The target is a HTH tetR-type domain-containing protein from Vibrionaceae, a family of proteins best known as transcriptional regulators, and the site considered here poses a problem of mixed chemistry. Most of it is helical and greasy: Leu59, Leu62, Leu103, Leu104, Phe117, Leu138, Phe143 and Leu146 offer broad nonpolar surface, while Tyr89, Tyr93, Tyr113 and Tyr142 add aromatic rings that also carry hydroxyl groups. Around this surface lie charged residues, among them Arg55, Glu78, Glu106 and Asp110, and a loop running through Val125 and Ser126. A binder must bury hydrophobic side chains without stranding polar ones, and must match charge at the margins.

Target sequence: MSKRAQTRERILQAAWQLFAESGYEETTTRQIARHAGVADGTVFSHFPNKLTLLREGMLSQLTQLSQLALTQHSGNGEFDTGMHLARTYYQYYFANVALSRALLKEVIWDLEYYQNFNQQLFDHVSQPPALKAKLPLLMDCYFMTLIRHLSKPDPDVSQALHELESKYRQILASSPH

The starting binder is a 63-residue minibinder. Its long first helix lays a largely hydrophobic face along the site, a loop meets the target near Val125, and a second helix covers Phe117 and its neighbours.

Starting binder sequence: MKKEKRMALMVFALPPALIFLPDSKGGDSDEDKFNLSDYGDDPKANVDAAFDFVEEIFDRVDE

Predicted complex (target, then binder):
Amino acid sequence: MSKRAQTRERILQAAWQLFAESGYEETTTRQIARHAGVADGTVFSHFPNKLTLLREGMLSQLTQLSQLALTQHSGNGEFDTGMHLARTYYQYYFANVALSRALLKEVIWDLEYYQNFNQQLFDHVSQPPALKAKLPLLMDCYFMTLIRHLSKPDPDVSQALHELESKYRQILASSPH
Amino acid sequence: MKKEKRMALMVFALPPALIFLPDSKGGDSDEDKFNLSDYGDDPKANVDAAFDFVEEIFDRVDE
Repeated sequence: MSKRAQTRERILQAAWQLFAESGYEETTTRQIARHAGVADGTVFSHFPNKLTLLREGMLSQLTQLSQLALTQHSGNGEFDTGMHLARTYYQYYFANVALSRALLKEVIWDLEYYQNFNQQLFDHVSQPPALKAKLPLLMDCYFMTLIRHLSKPDPDVSQALHELESKYRQILASSPH
Repeated sequence: MKKEKRMALMVFALPPALIFLPDSKGGDSDEDKFNLSDYGDDPKANVDAAFDFVEEIFDRVDE
């Protein structure tokens, strides 16, 4: 690992400790620099702002969680694997409610980009035609169920996952027109 | 579309994309389409391949 990559990792670790201790909104990039033992300019060189730190840190953790979840999963079939992954991701977001909400604000009002991404994704994966027709609905249910439950005053991951699983079972059981 | 919007969407949409990637063998014939079964049974390799594929999709959207 290069010195730049080592410094980047130190900055991310410092940020996550401070987010947990002091809260996301209260943590400044200057505090992160001090905690990481680097100059303020070094932090800005790697991460132009706190929101970039949040995005990259959460994505890195979700990548690791994906690998772990697939290694640990012992269920049968695509639905059980899909629900195991969904459970892993929802548990992560609900363990990090303030961070998840901060990032959702950036996404929720640019749904054209979301729709373009989904179209390109679904056009370039190999899927049975019946399932392919349902992918936009399954993805929308995942995203909207997450948003609805994270927006509640006292978010409950068990309630969110129960609702998501119920929706998925209904969608996958329906016949194409 | 800016890198910031792409990264924010990746946090929330990229994991469920992994949920819906195919894992059945021999179900496709189109070389231009992604099939996770082409990457064997190694969970780490499968996740890396899926996320690399999703990055390529974002590149197409950003064109």

The structures and the changes in binding described here are all computed, and no measurement confirms them. Each mutant is compared with the template, the best design so far.

The first mutant carries the mutation isoleucine 19 to asparagine. In the template, Ile19 sits in helix 1 and packs against the target's Gly82, Leu85, Ala86, Tyr89 and Tyr142. Predicted binding verdict, isoleucine 19 to asparagine in the binder: worsened. The template stays unchanged. The model gives no dependable placement for Asn19, so its contacts cannot be read. A polar amide probably suits this nonpolar pocket poorly.

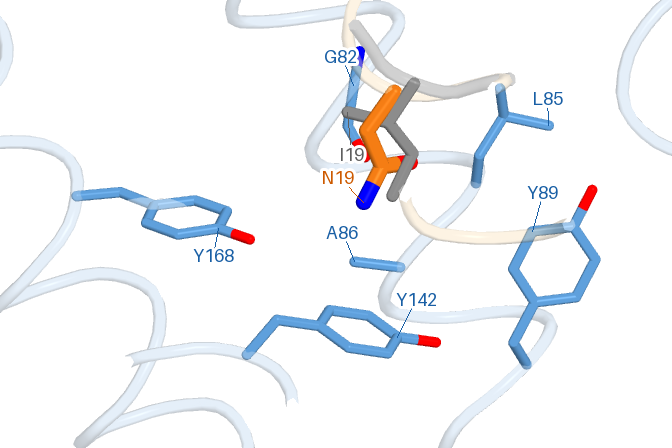
Isoleucine 19 to asparagine, with the old side chain in gray, the new one in orange and target residues including Leu85, Tyr89 and Tyr142 in blue. In every panel, a dashed line is a polar contact in that particular model; the text goes by what most predictions agree on, which may be fewer bonds.

The next mutation is arginine 6 to tyrosine, also in helix 1, where Arg6 only grazes the target's Tyr113. Set against the template, the mutant is predicted to bind less well, and Arg6 is kept. Again no reliable pose emerges. So slight a contact does not explain the loss, though removal of a positive charge near the target's Asp110 may contribute.

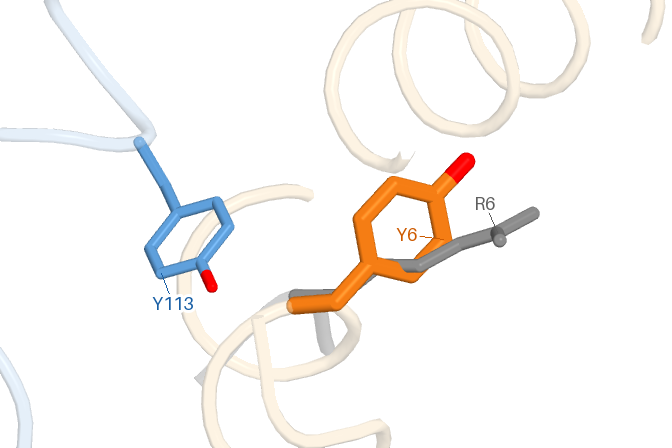
Arginine 6 to tyrosine, shown beside the target's Tyr113.

In the loop, lysine 33 to tryptophan replaces a side chain that packs against the target's His124, Val125 and Ser126 and lies near the like-charged Lys132. The mutant's predicted grip on the target is about as tight as before, and the template keeps Lys33. Trp33 touches the same three residues. Relief from Lys132 may be offset by contacts lost elsewhere, including one between the binder's Phe12 and the target's Leu146.

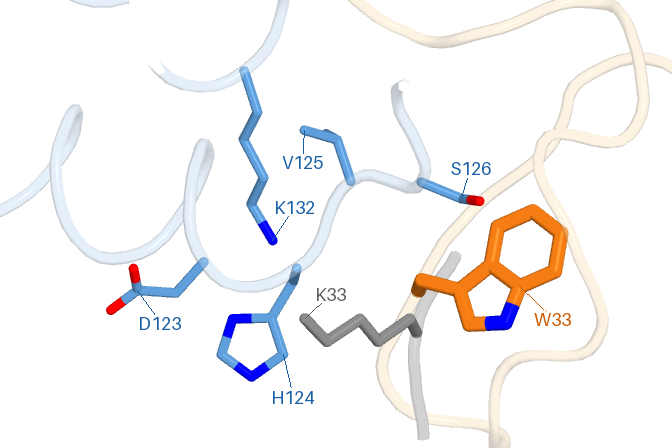
Lysine 33 to tryptophan, with the target's His124, Val125, Ser126 and Lys132 among the residues drawn.

Phenylalanine 58 to alanine shortens a side chain in helix 2 that packs on the target's Tyr113 and Phe117. Predicted binding verdict, phenylalanine 58 to alanine in the binder: roughly steady. The mutation is not carried forward. Ala58 keeps Phe117 but loses Tyr113, while the binder's Glu4 gains a hydrogen bond to the target's Asn49, which perhaps compensates.

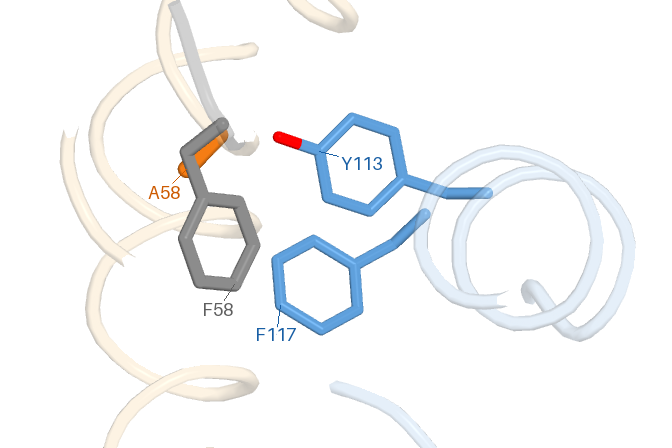
Phenylalanine 58 to alanine, near the target's Tyr113 and Phe117.

At the same position, phenylalanine 58 to glutamate places a negative charge where the template's ring meets Tyr113 and Phe117. Set against the template, this mutant is predicted to be the inferior binder, and Phe58 remains. No trustworthy pose shows where Glu58 goes. The likely difficulty is the cost of burying a charge against aromatic, largely nonpolar surface.

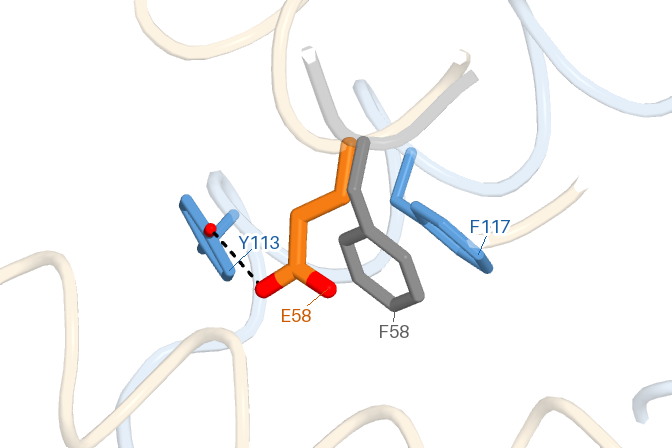
Phenylalanine 58 to glutamate, near the target's Tyr113 and Phe117.

Phenylalanine 12 to methionine alters the middle of helix 1, where Phe12 fills a pocket formed by the target's Tyr93, Ser100, Leu103, Leu104, Phe143 and Leu146. The mutant's grip on the target is predicted to be looser than before, so Phe12 stays. The new contacts cannot be assigned with confidence. Methionine is hydrophobic but lacks the aromatic ring, which may matter here.

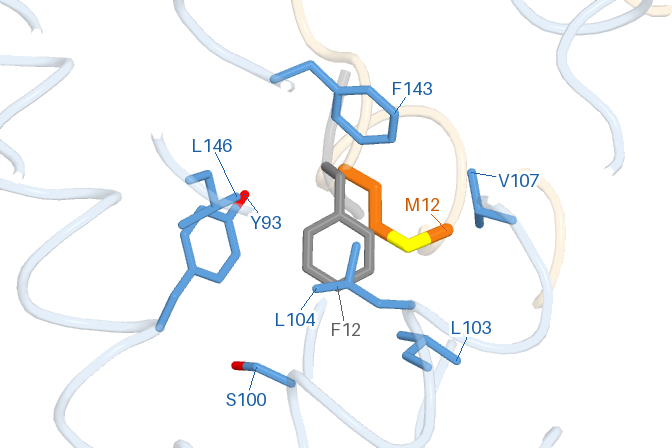
Phenylalanine 12 to methionine, laid onto the earlier design's pose, with the target's Tyr93, Leu103, Leu104 and Phe143 among the residues drawn.

In helix 2, valine 54 to alanine trims a side chain that packs on the target's Phe117. Predicted binding verdict, valine 54 to alanine in the binder: worsened. The template retains Val54. The mutant has no well-defined pose, but alanine offers less nonpolar surface to Phe117, and that is a plausible reason.

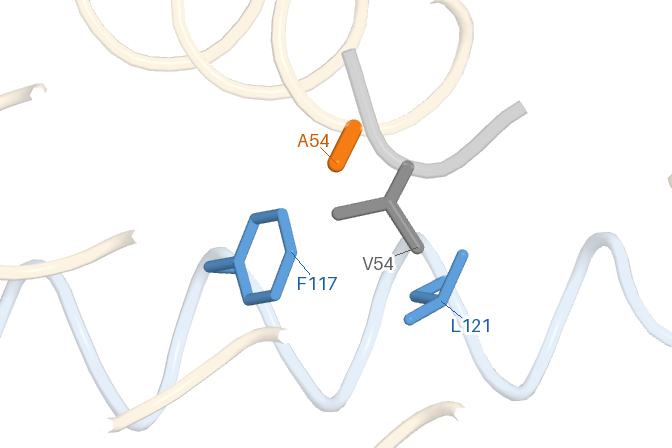
Valine 54 to alanine, near the target's Phe117 and Leu121.

Near the end of helix 1, aspartate 23 to phenylalanine exchanges an acid that only brushes the target's Glu78 for an aromatic ring. Set against the template, the mutant is predicted to be the superior binder, and Phe23 enters the template. Its own contacts, with Leu70 and Glu78, are slight, and Phe12 loses Leu146. Removing a negative charge from the vicinity of Glu78 may account for the gain.

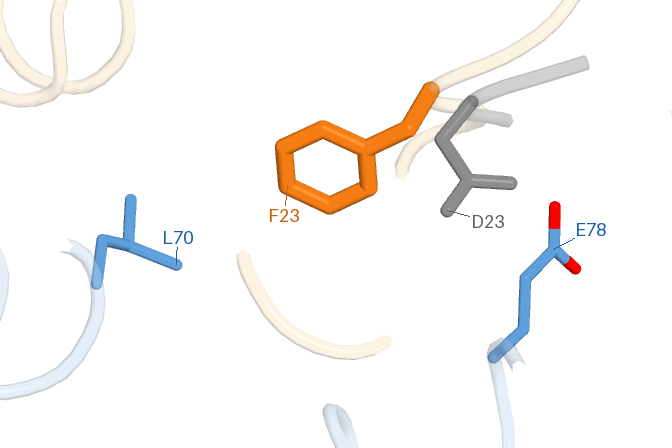
Aspartate 23 to phenylalanine, near the target's Leu70 and Glu78.

Methionine 10 to isoleucine changes a helix 1 side chain that packs on the target's Leu59. The mutant's grip on the target is predicted to be looser than before, and Met10 is kept. Ile10 scarcely reaches Leu59, and Phe12 loses its contact with Ser100. Isoleucine is also nonpolar, so the shorter reach of its side chain is the likelier fault.

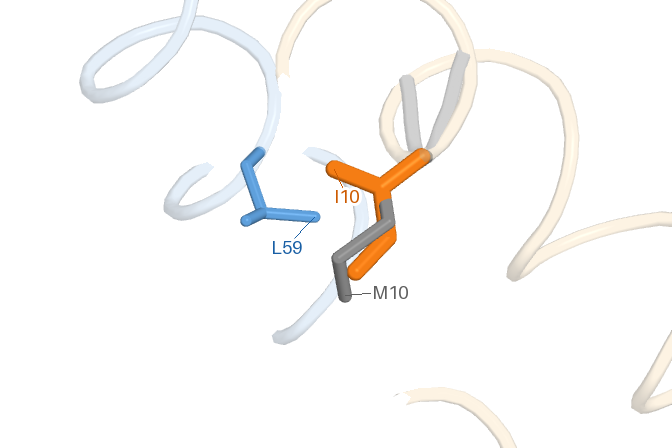
Methionine 10 to isoleucine, near the target's Leu59.

Phenylalanine 12 to alanine returns to the central pocket, where Phe12 now packs on the target's Tyr93, Ser100, Leu103, Leu104 and Phe143. Predicted binding verdict, phenylalanine 12 to alanine in the binder: worsened. Phe12 stays. Ala12 meets only Val107 and Phe143, and although the binder's Leu9 gains Val107, Leu18 loses Leu85. The small methyl group probably leaves much of the pocket unfilled.

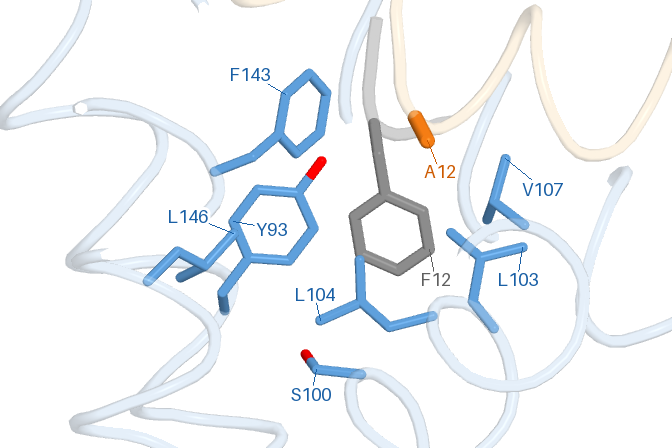
Phenylalanine 12 to alanine, with the target's Tyr93, Leu103, Leu104, Val107 and Phe143 among the residues drawn.

Phenylalanine 58 to leucine keeps a hydrophobic group in helix 2 but removes the ring that packs on Tyr113 and Phe117. Set against the template, the mutant is predicted to bind less well, and Phe58 remains. Leu58 retains only Phe117. Phe23 gains contacts with Glu78 and Leu131, while Leu9 loses Tyr114. Loss of Tyr113 cannot by itself be the explanation, since alanine 58 loses it too without a clear penalty.

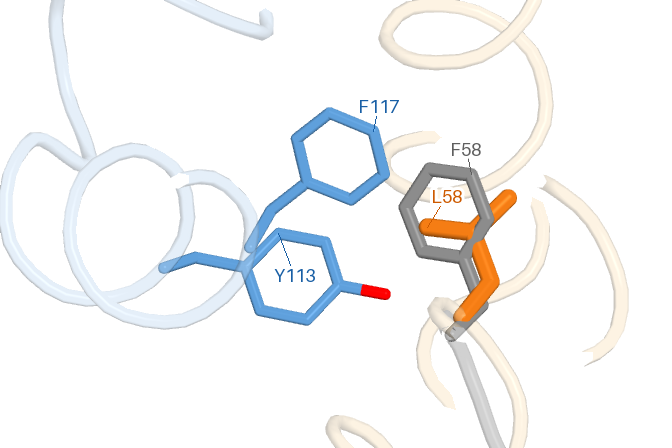
Phenylalanine 58 to leucine, near the target's Tyr113 and Phe117.

Toward the start of helix 1, methionine 7 to arginine replaces a side chain that packs on the target's Arg55 and Glu56. The mutant's grip on the target is predicted to be tighter than before, and Arg7 joins the template. Arg7 itself still packs on Arg55 but loses Glu56, which does not explain the gain. Nearby, however, Arg6 forms a salt bridge with Asp110 as Lys5 gives one up, and Glu4 hydrogen-bonds to Thr52; this polar rearrangement may help.

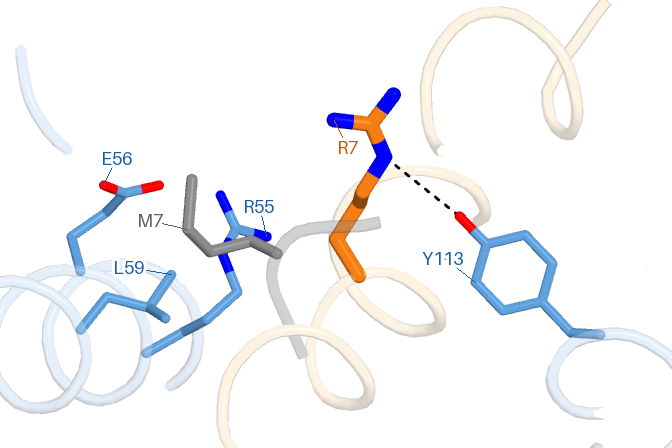
Methionine 7 to arginine, with the target's Arg55, Glu56, Leu59 and Tyr113.

Proline 16 to methionine alters a helix 1 residue that packs on the target's Met139 and Tyr142. Predicted binding verdict, proline 16 to methionine in the binder: improved. Met16 is carried forward. It keeps both contacts and adds Phe143, although Phe12 loses Ser100 and Ala17 loses Leu121. The longer nonpolar side chain probably covers more of this greasy surface.

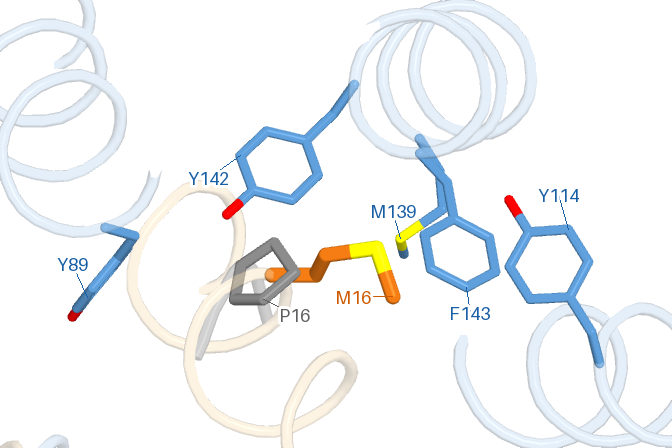
Proline 16 to methionine, with the target's Met139, Tyr142 and Phe143 among the residues drawn.

Phenylalanine 58 to methionine tests a flexible nonpolar chain against Tyr113 and Phe117. Set against the template, the mutant is predicted to be nearly indistinguishable in binding, and Phe58 is kept. Met58 packs on Phe117 alone. Phe23 gains Leu135 while Phe20 loses it, so the small changes may simply balance.

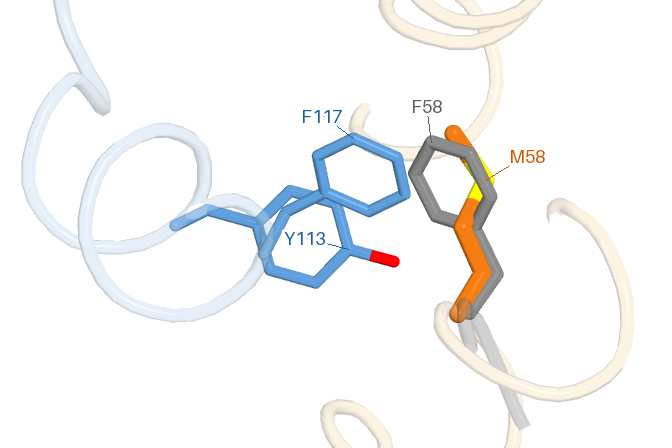
Phenylalanine 58 to methionine, near the target's Tyr113 and Phe117.

At the start of helix 2, proline 43 to arginine replaces a residue that packs on the target's Leu70 and Thr71. The mutant's grip on the target is predicted to be looser than before, and Pro43 stays. Arg43 touches the same two residues, so the local contacts do not explain the result. Elsewhere, Leu9 loses Phe117 and Phe23 loses Glu78, which may contribute.

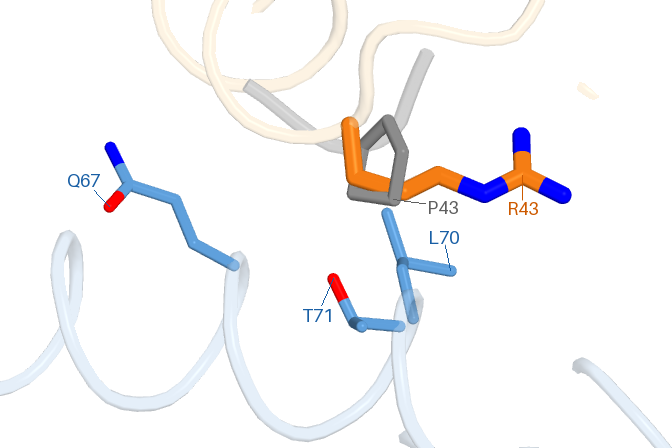
Proline 43 to arginine, near the target's Gln67, Leu70 and Thr71.

Phenylalanine 58 to histidine puts a smaller, more polar ring beside Tyr113 and Phe117. Predicted binding verdict, phenylalanine 58 to histidine in the binder: greatly worsened. The template is unchanged. His58 forms a hydrogen bond to Tyr113 but no longer packs on Phe117, and Leu9 loses Phe143. One polar contact apparently does not repay the lost nonpolar packing.

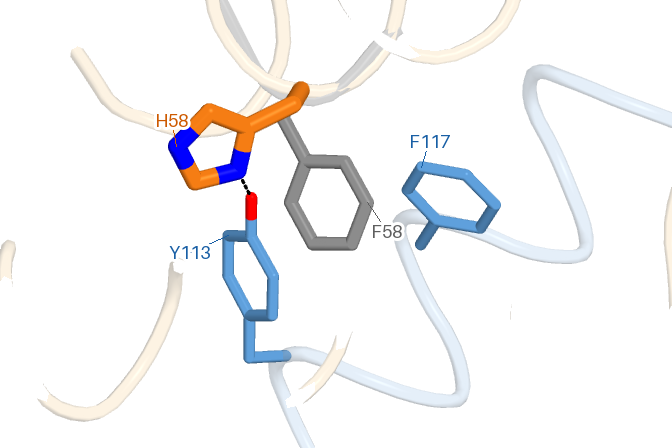
Phenylalanine 58 to histidine, near the target's Tyr113 and Phe117.

The best design overall is therefore the template carrying phenylalanine 23, arginine 7 and methionine 16, and its predicted binding is far better than that of the starting binder.

Final binder sequence: MKKEKRRALMVFALPMALIFLPFSKGGDSDEDKFNLSDYGDDPKANVDAAFDFVEEIFDRVDE

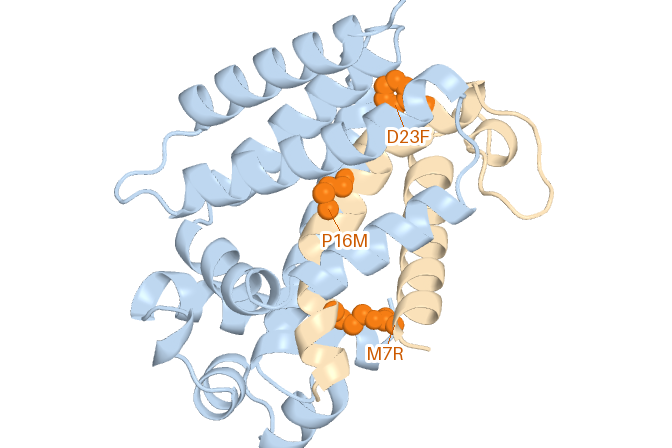
The whole final complex, with the target in pale blue, the binder in pale orange and the side chains that differ from the start as orange spheres.

What this target wants, as far as the predictions show, is a continuous nonpolar face on helix 1, supported by helix 2. Position 12 carries the centre of the interface and favors phenylalanine; both methionine and alanine are predicted to be worse. Position 19 favors a hydrophobic side chain such as isoleucine over polar asparagine, position 10 favors methionine over isoleucine against Leu59, and position 16 favors methionine over proline beside Met139, Tyr142 and Phe143. On helix 2, position 54 favors valine over the smaller alanine.

Position 58 teaches a narrower lesson. Phenylalanine, alanine and methionine come out about equal, leucine is worse for reasons the contacts leave open, and glutamate and especially histidine are poor choices. The predictions thus favor avoiding charged or strongly polar groups there, but they give no simple rule of size.

At the margins, charge matters, though less transparently. The predictions favor arginine at positions 6 and 7, near a region that includes Asp110, and phenylalanine rather than an acid at position 23, near Glu78. Proline at position 43 is preferred to arginine without a clear cause, while position 33 tolerates either lysine or tryptophan. The design to aim for fills the central pocket with an aromatic ring, keeps polar groups out of the greasy core, and places charges only where the target's edge can answer them.